A protein that binds a mostly helical surface has a problem of both shape and chemistry to solve. The site considered here mixed aliphatic side chains and tyrosines with amides and charged groups, so a partner had to cover nonpolar surface without stranding polar atoms away from water. The target was Cmr5, a CRISPR type III-B/RAMP module-associated protein, and the partner was a helical minibinder of 67 residues. All structures and outcomes below came from a predictive model rather than from measurement, and real binding may differ.

Target sequence: MNLEYEAAKTAHYIVKECEQGGISSREVENVITKTLGVLQENGIYGCIIYLYSLSDDKESNNIIISKLLQMLKLLGVETPVNVNDYENVLKFIIDNVCNDLEKLLMLKQLWEQTLVYARYASKARK

Starting binder: MAKITKERLERLLRAYEGAIRDLEGAKRLAEALGDKTGAELADDFARKLERQAEELARLIEEFERNN

In the starting model, the binder's first helix laid Tyr16 against target Leu101, Ala26 against target Tyr45, Leu29 against target Gly46 and Ile49, and Leu33 against target Ser53. Binder Asp22 formed a salt bridge with target Lys108, and Asp35, in the binder's loop, hydrogen-bonded to target Tyr86. The second helix reached target Tyr45, Leu90, Ile94 and Cys98, among others. Each design was made from, and compared with, the best so far, called the incumbent. Replacements always refer to the binder.

The first design combined p.Leu33Ala with p.Thr37His, and predicted binding was greatly reduced. Leu33, in the first helix, had rested on target Ser53, and Thr37, in the second, on target Glu87. The variant could not be placed with confidence, so its contacts were unknown. Shortening the leucine may have removed useful surface, or the imidazole may have fitted poorly. The starting binder remained the incumbent.

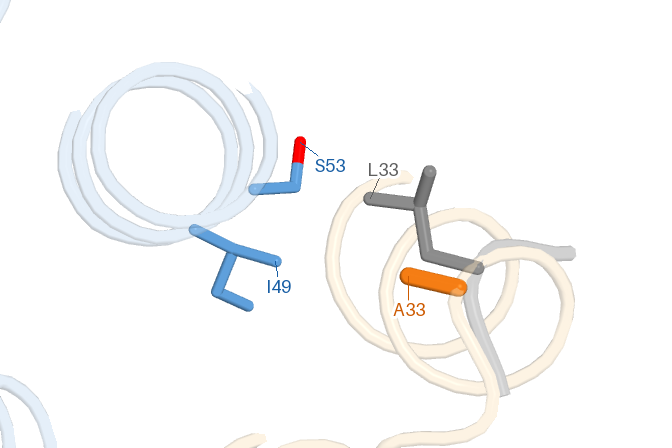
The p.Leu33Ala replacement near target Ile49 and Ser53, with the old side chain in gray, the new one in orange and target residues in blue. Each close-up shows one of several predicted models, with close polar atoms joined by dashes; the description keeps to bonds found in a majority of the models.

With p.Leu29Tyr and p.Leu41Ile, the binder was predicted to bind far more weakly. Leu29 had covered target Gly46 and Ile49, while Leu41, on the second helix, had met target Leu90, Lys91 and Ile94. No reliable complex emerged. A glycine lets a partner approach closely, perhaps too closely for a tyrosine ring, but the branching of isoleucine could also have mattered. Neither replacement was kept.

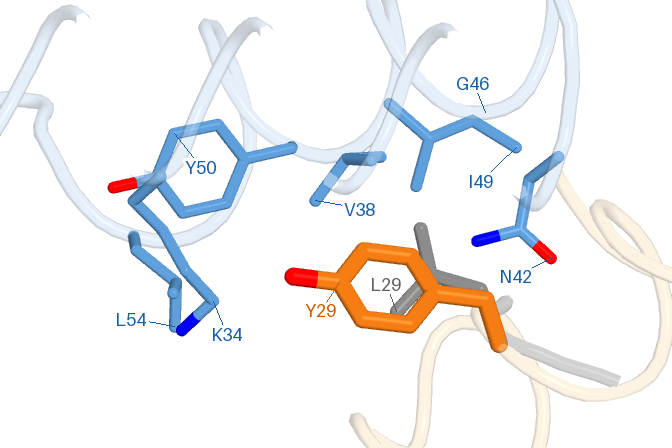
The p.Leu29Tyr replacement with target Gly46, Ile49 and Tyr50.

Next came p.Gly38Ala and p.Leu49Tyr, both in the second helix, and the modelled interaction got stronger. Gly38 had only grazed target Ile49, Tyr86 and Leu90. Alanine sat against target Ile49 and made a backbone hydrogen bond to target Tyr45. Binder Leu49 had lacked a persistent partner, whereas tyrosine reached target Leu101 and hydrogen-bonded to the backbone of target Cys98. Elsewhere, binder Leu29 gained target Tyr50 and binder Phe45 gained target Ile94 and Asn99, while binder Leu23, Ala30 and Thr37 lost contacts. Alanine favors a helix more than glycine does, and tyrosine adds a polar tip to a broad ring, so either could have helped. Both entered the new incumbent.

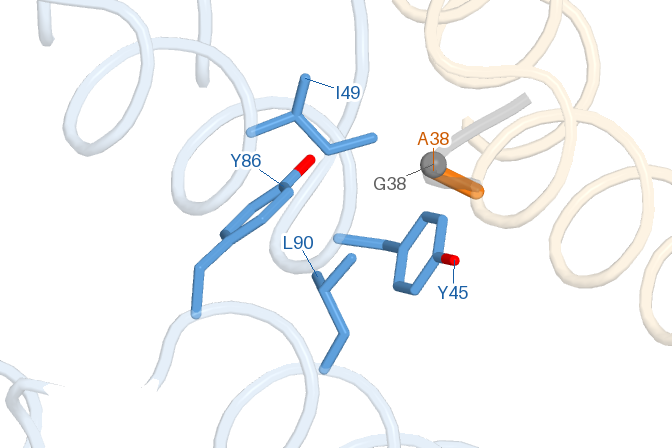
The p.Gly38Ala replacement among target Tyr45, Ile49, Tyr86 and Leu90.

Introducing p.Ala38Arg sharply reduced predicted binding. The arginine still touched target Ile49, reached target Leu90 and formed a salt bridge with target Glu87, but the backbone hydrogen bond was gone. Binder Leu29 traded target Ile49 for Asn42, binder Ala26 left target Tyr45, and binder Asp35 lost its bond to target Tyr86. The long side chain probably disturbed the seating of the binder, at a cost that a new ion pair could not repay. Alanine stayed.

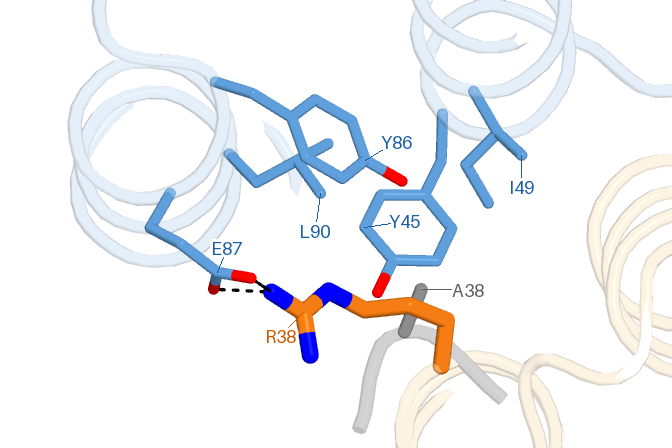
The p.Ala38Arg replacement with target Ile49, Glu87 and Leu90.

Predicted binding was improved by the pairing of p.Ala32Ser with p.Leu41Glu. Position 32, in the first helix, made no lasting contact as either residue, and binder Glu41 leaned on target Ile94 as leucine had. The changes lay elsewhere: binder Tyr49 added a hydrogen bond to the backbone of target Leu101, and binder Ala38 lost its backbone bond to target Tyr45. Glutamate can offer its methylene groups to a nonpolar neighbor while its charge faces water, but the contacts did not clearly explain the gain. Both replacements were carried forward.

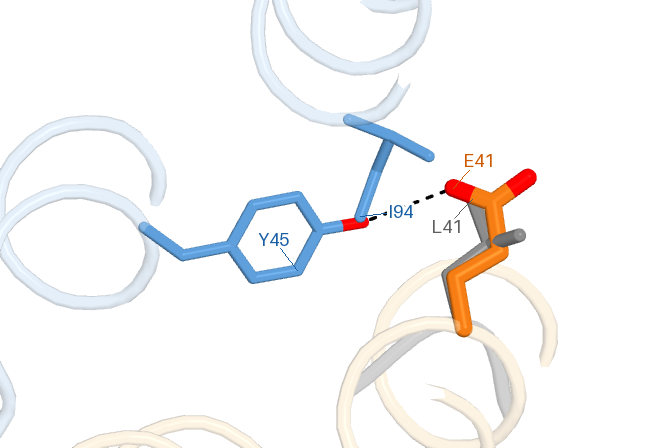
The p.Leu41Glu replacement beside target Tyr45 and Ile94.

When p.Glu41Leu was combined with p.Ala42Val, the modelled interaction got weaker. The restored leucine touched target Leu90 as well as Ile94, and valine met target Tyr45 as alanine had. Binder Asp35 gained contact with target Tyr86, but binder Ala38 slipped off target Tyr45, and binder Tyr49 touched target Leu104 while losing its bond to the Leu101 backbone. Valine's branch may have crowded the target's ring, or the glutamate may have been missed. The incumbent stood.

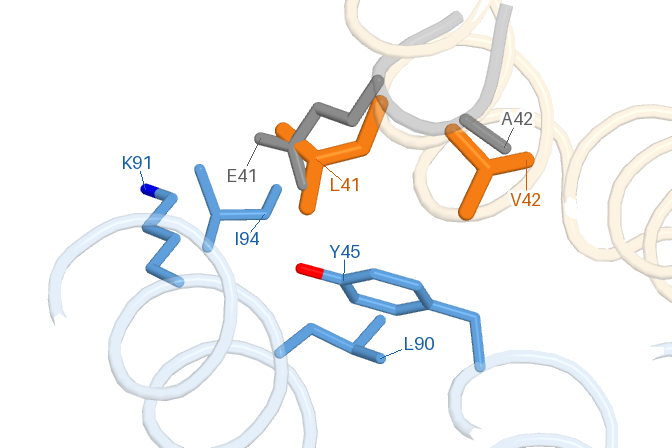
The p.Glu41Leu and p.Ala42Val replacements with target Tyr45, Leu90 and Ile94.

A design carrying only p.Tyr49Leu was predicted to bind more weakly. Tyrosine had lain against target Leu101 and hydrogen-bonded to the backbones of target Cys98 and Leu101. Leucine held no consistent contact, and binder Ala38 also lost touch with target Tyr45. This reversal isolated the tyrosine's contribution, which probably came from its reach and its hydroxyl. Tyr49 was retained.

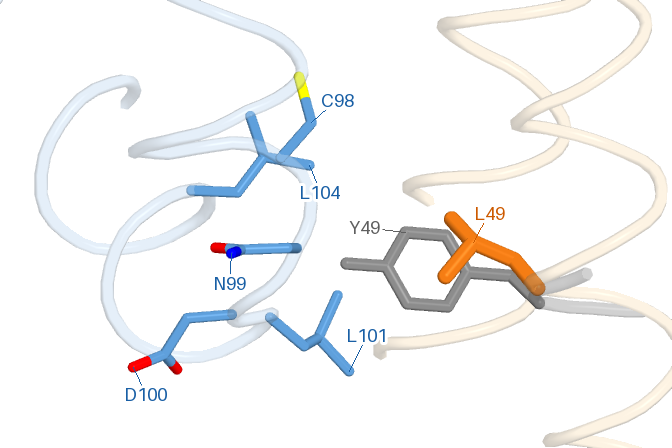
The p.Tyr49Leu replacement near target Cys98, Leu101 and Leu104.

For p.Asp22Gln together with p.Ala38Met, predicted binding fell steeply. Binder Asp22 had sat against target Asn42 and Gly43 while pairing with Lys108, and binder Ala38 had nestled against target Tyr45 and Ile49. The variant had no dependable bound arrangement. Glutamine cannot form a salt bridge, and methionine, like arginine before it, might have been too long for position 38. The two effects could not be separated, and both replacements were dropped.

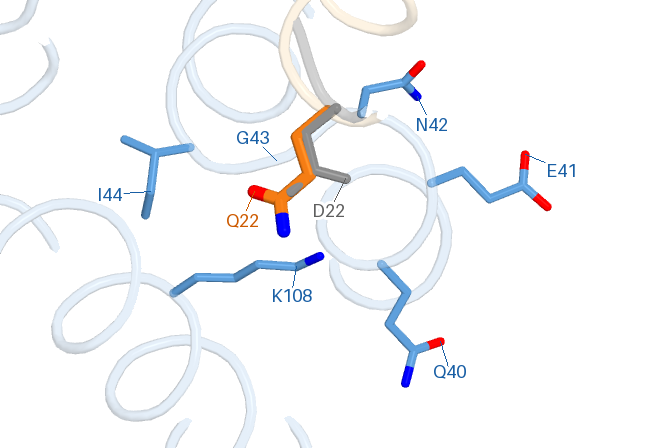
The p.Asp22Gln variant laid onto the earlier design's pose, with target Asn42, Gly43 and Lys108.

The replacements p.Ala19Leu and p.Leu33Gln, both in the first helix, made the modelled interaction much weaker. Ala19 had only brushed target Leu101 and Leu104, and Leu33 had covered target Ser53. How the variant would sit remained uncertain. Leucine may have overfilled the space at 19, or an amide may have served poorly at 33. Both designs that removed Leu33 fared badly, though each carried another change. The incumbent was unaltered.

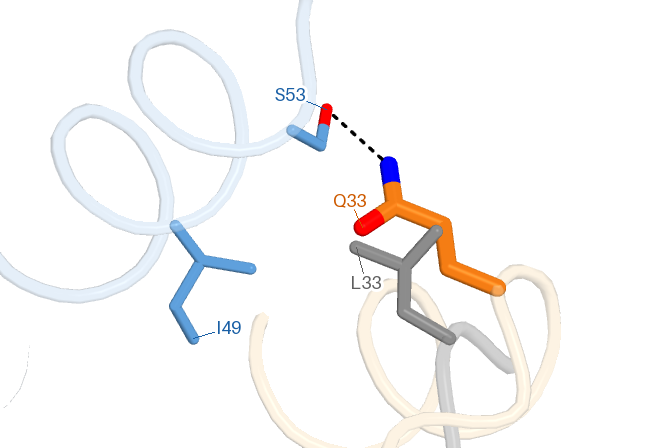
The p.Leu33Gln replacement near target Ile49 and Ser53.

With p.Ala42Phe and p.Phe45Trp in the second helix, the binder was predicted to bind much more weakly. Binder Ala42 had faced target Tyr45, and binder Phe45 had contacted target Ile94, Cys98 and Asn99. The model found no convincing placement. Enlarging two side chains one helical turn apart plausibly exceeded the available room, and neither was adopted.

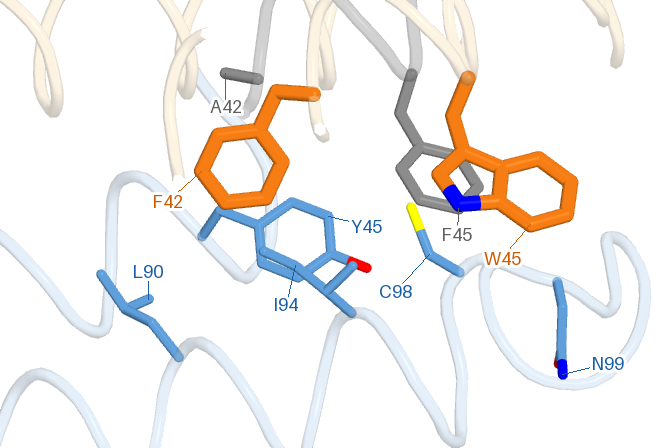
The p.Phe45Trp and p.Ala42Phe replacements with target Tyr45, Ile94, Cys98 and Asn99.

On its own, p.Phe45Met improved predicted binding. Methionine kept the ring's contacts with target Ile94 and Cys98, gave up target Asn99 and reached target Tyr45. A flexible, unbranched, nonpolar side chain can follow an uneven surface that a rigid ring cannot, which may be why it suited this patch. This design became the incumbent.

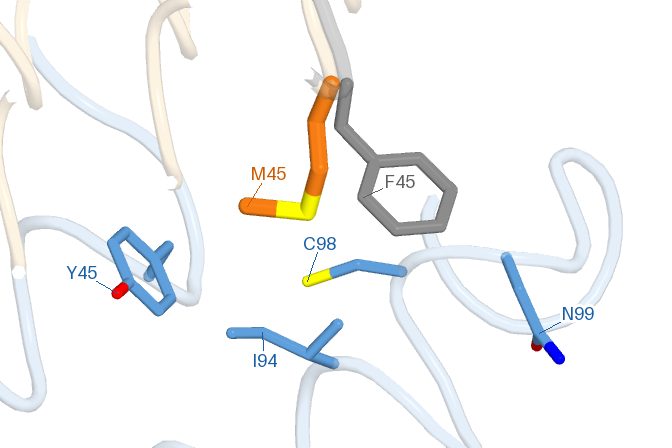
The p.Phe45Met replacement among target Tyr45, Ile94, Cys98 and Asn99.

After p.Leu29Ser, the modelled interaction was weaker. Leucine had spanned target Gly46, Ile49 and Tyr50, whereas serine only skimmed target Asn42 and Ile49. On the other helix, binder Met45 lost target Tyr45 and Ile94 and picked up Asn99. A small polar residue apparently left the nonpolar patch uncovered and let the interface shift. Leu29 was kept.

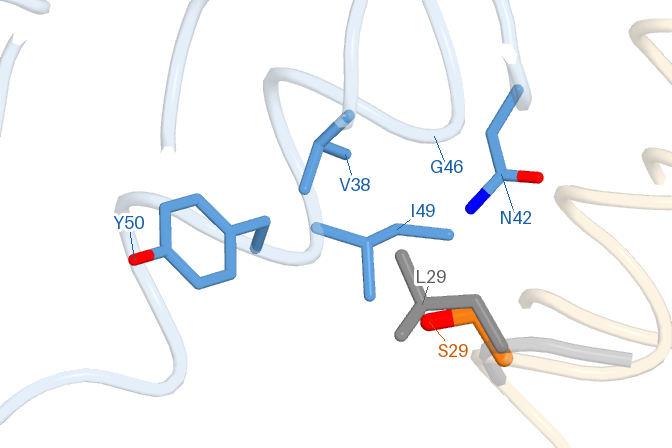
The p.Leu29Ser replacement with target Asn42, Gly46, Ile49 and Tyr50.

The single replacement p.Ala26Val caused a large drop in predicted binding. Ala26, in the first helix, had lain against target Tyr45, and with valine the complex could no longer be modelled with confidence. Valine adds only two methyl groups, but they branch close to the backbone and suit a helix less well. The likeliest reading was that this position had little room to spare, and alanine remained.

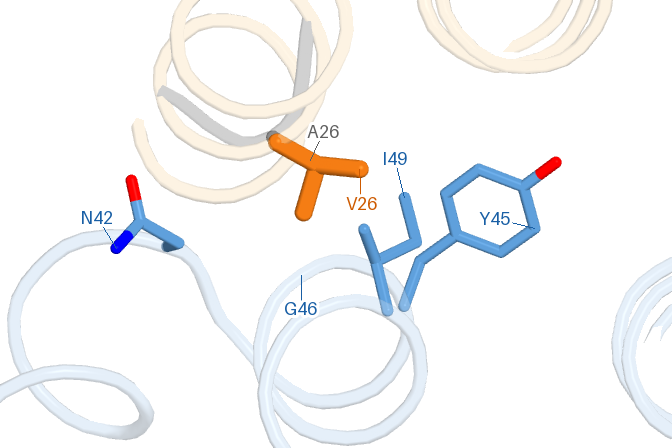
The p.Ala26Val variant laid onto the earlier design's pose, with target Asn42, Tyr45, Gly46 and Ile49.

Combining p.Asp22Thr with p.Tyr49His also reduced predicted binding greatly, and no trustworthy complex was obtained. Threonine lacked the charge with which binder Asp22 had paired with target Lys108. Histidine, shorter than tyrosine, may have been unable to reach the backbones of target Cys98 and Leu101. Either loss could have been responsible, and the incumbent held.

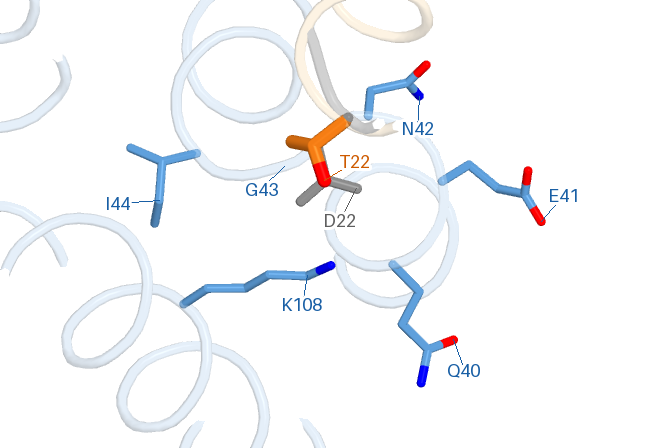
The p.Asp22Thr variant laid onto the earlier design's pose, with target Asn42, Gly43 and Lys108.

A design with p.Asp22Glu and p.Met45Glu was predicted to bind far more weakly. Binder Glu22 preserved the salt bridge and the contacts with target Asn42 and Gly43, and also lay against target Lys108. Binder Glu45 still touched target Ile94 and Cys98 but lost target Tyr45. Most contacts thus survived, and they hardly explained so large a fall. Placing a carboxylate on a nonpolar patch may have been costly, although the longer acid at 22 could not be excluded. Neither was carried forward.

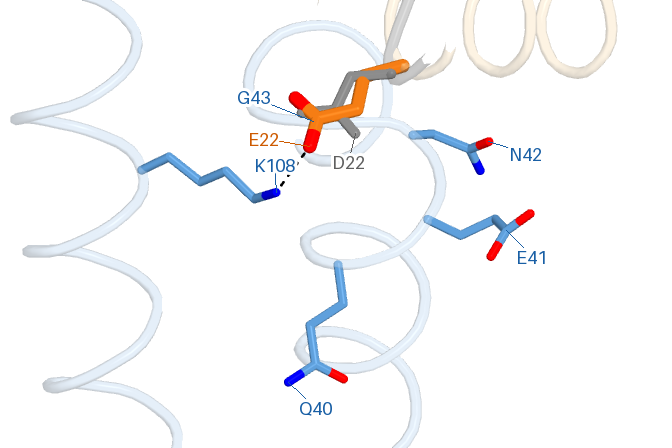
The p.Asp22Glu replacement with target Asn42, Gly43 and Lys108.

With p.Tyr49Trp, predicted binding was reduced. Tryptophan kept a hydrogen bond to the backbone of target Cys98 and spread over target Asn99, Asp100 and Leu101. However, the bond to the Leu101 backbone disappeared, and binder Met45 lost target Tyr45. An indole NH can only donate a hydrogen bond, whereas a hydroxyl can also accept one, so polar geometry may have mattered more than ring area. Tyrosine stayed.

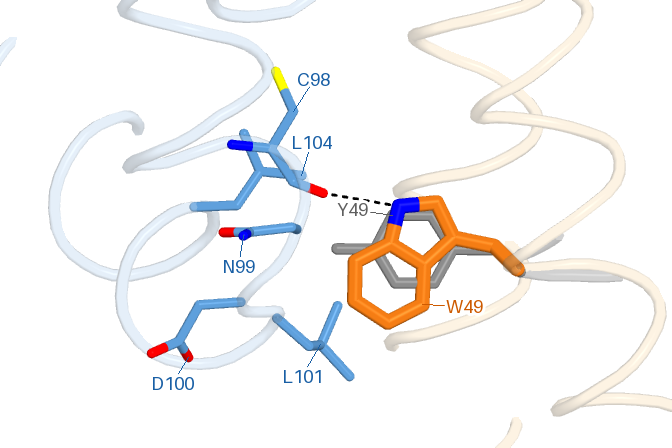
The p.Tyr49Trp replacement with target Cys98, Asn99, Asp100 and Leu101.

The best design overall was therefore the incumbent established by p.Phe45Met, which also carried p.Ala32Ser, p.Gly38Ala, p.Leu41Glu and p.Leu49Tyr. It was predicted to bind far more tightly than the starting binder, and its interface was modelled with confidence.

Final binder: MAKITKERLERLLRAYEGAIRDLEGAKRLAESLGDKTAAEEADDMARKYERQAEELARLIEEFERNN

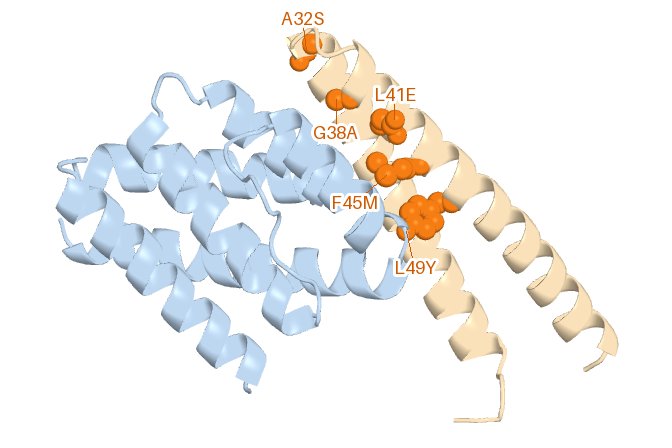
The whole final complex, with the target in pale blue, the binder in pale orange and side chains that differ from the start as orange spheres.

For this target, the predictions favored small binder residues around target Tyr45 and Ile49: alanine at 26 and 38 and, less certainly, at 42. Around these they favored leucine at binder position 29 over target Gly46, Ile49 and Tyr50, a flexible methionine at 45 against target Tyr45, Ile94 and Cys98, and tyrosine at 49 to bond with the backbones of target Cys98 and Leu101. Binder Asp22, paired with target Lys108, and binder Leu33, on target Ser53, appeared worth keeping, although neither was changed alone. Binder Glu41 and Ser32 were favored only as a pair, and the contacts of binder Tyr16 and Asp35 persisted without being tested. The predictions argued against added bulk at 26 or 38, a small polar residue at 29, leucine or tryptophan at 49 and, more tentatively, a charge at 45 or large rings at both 42 and 45.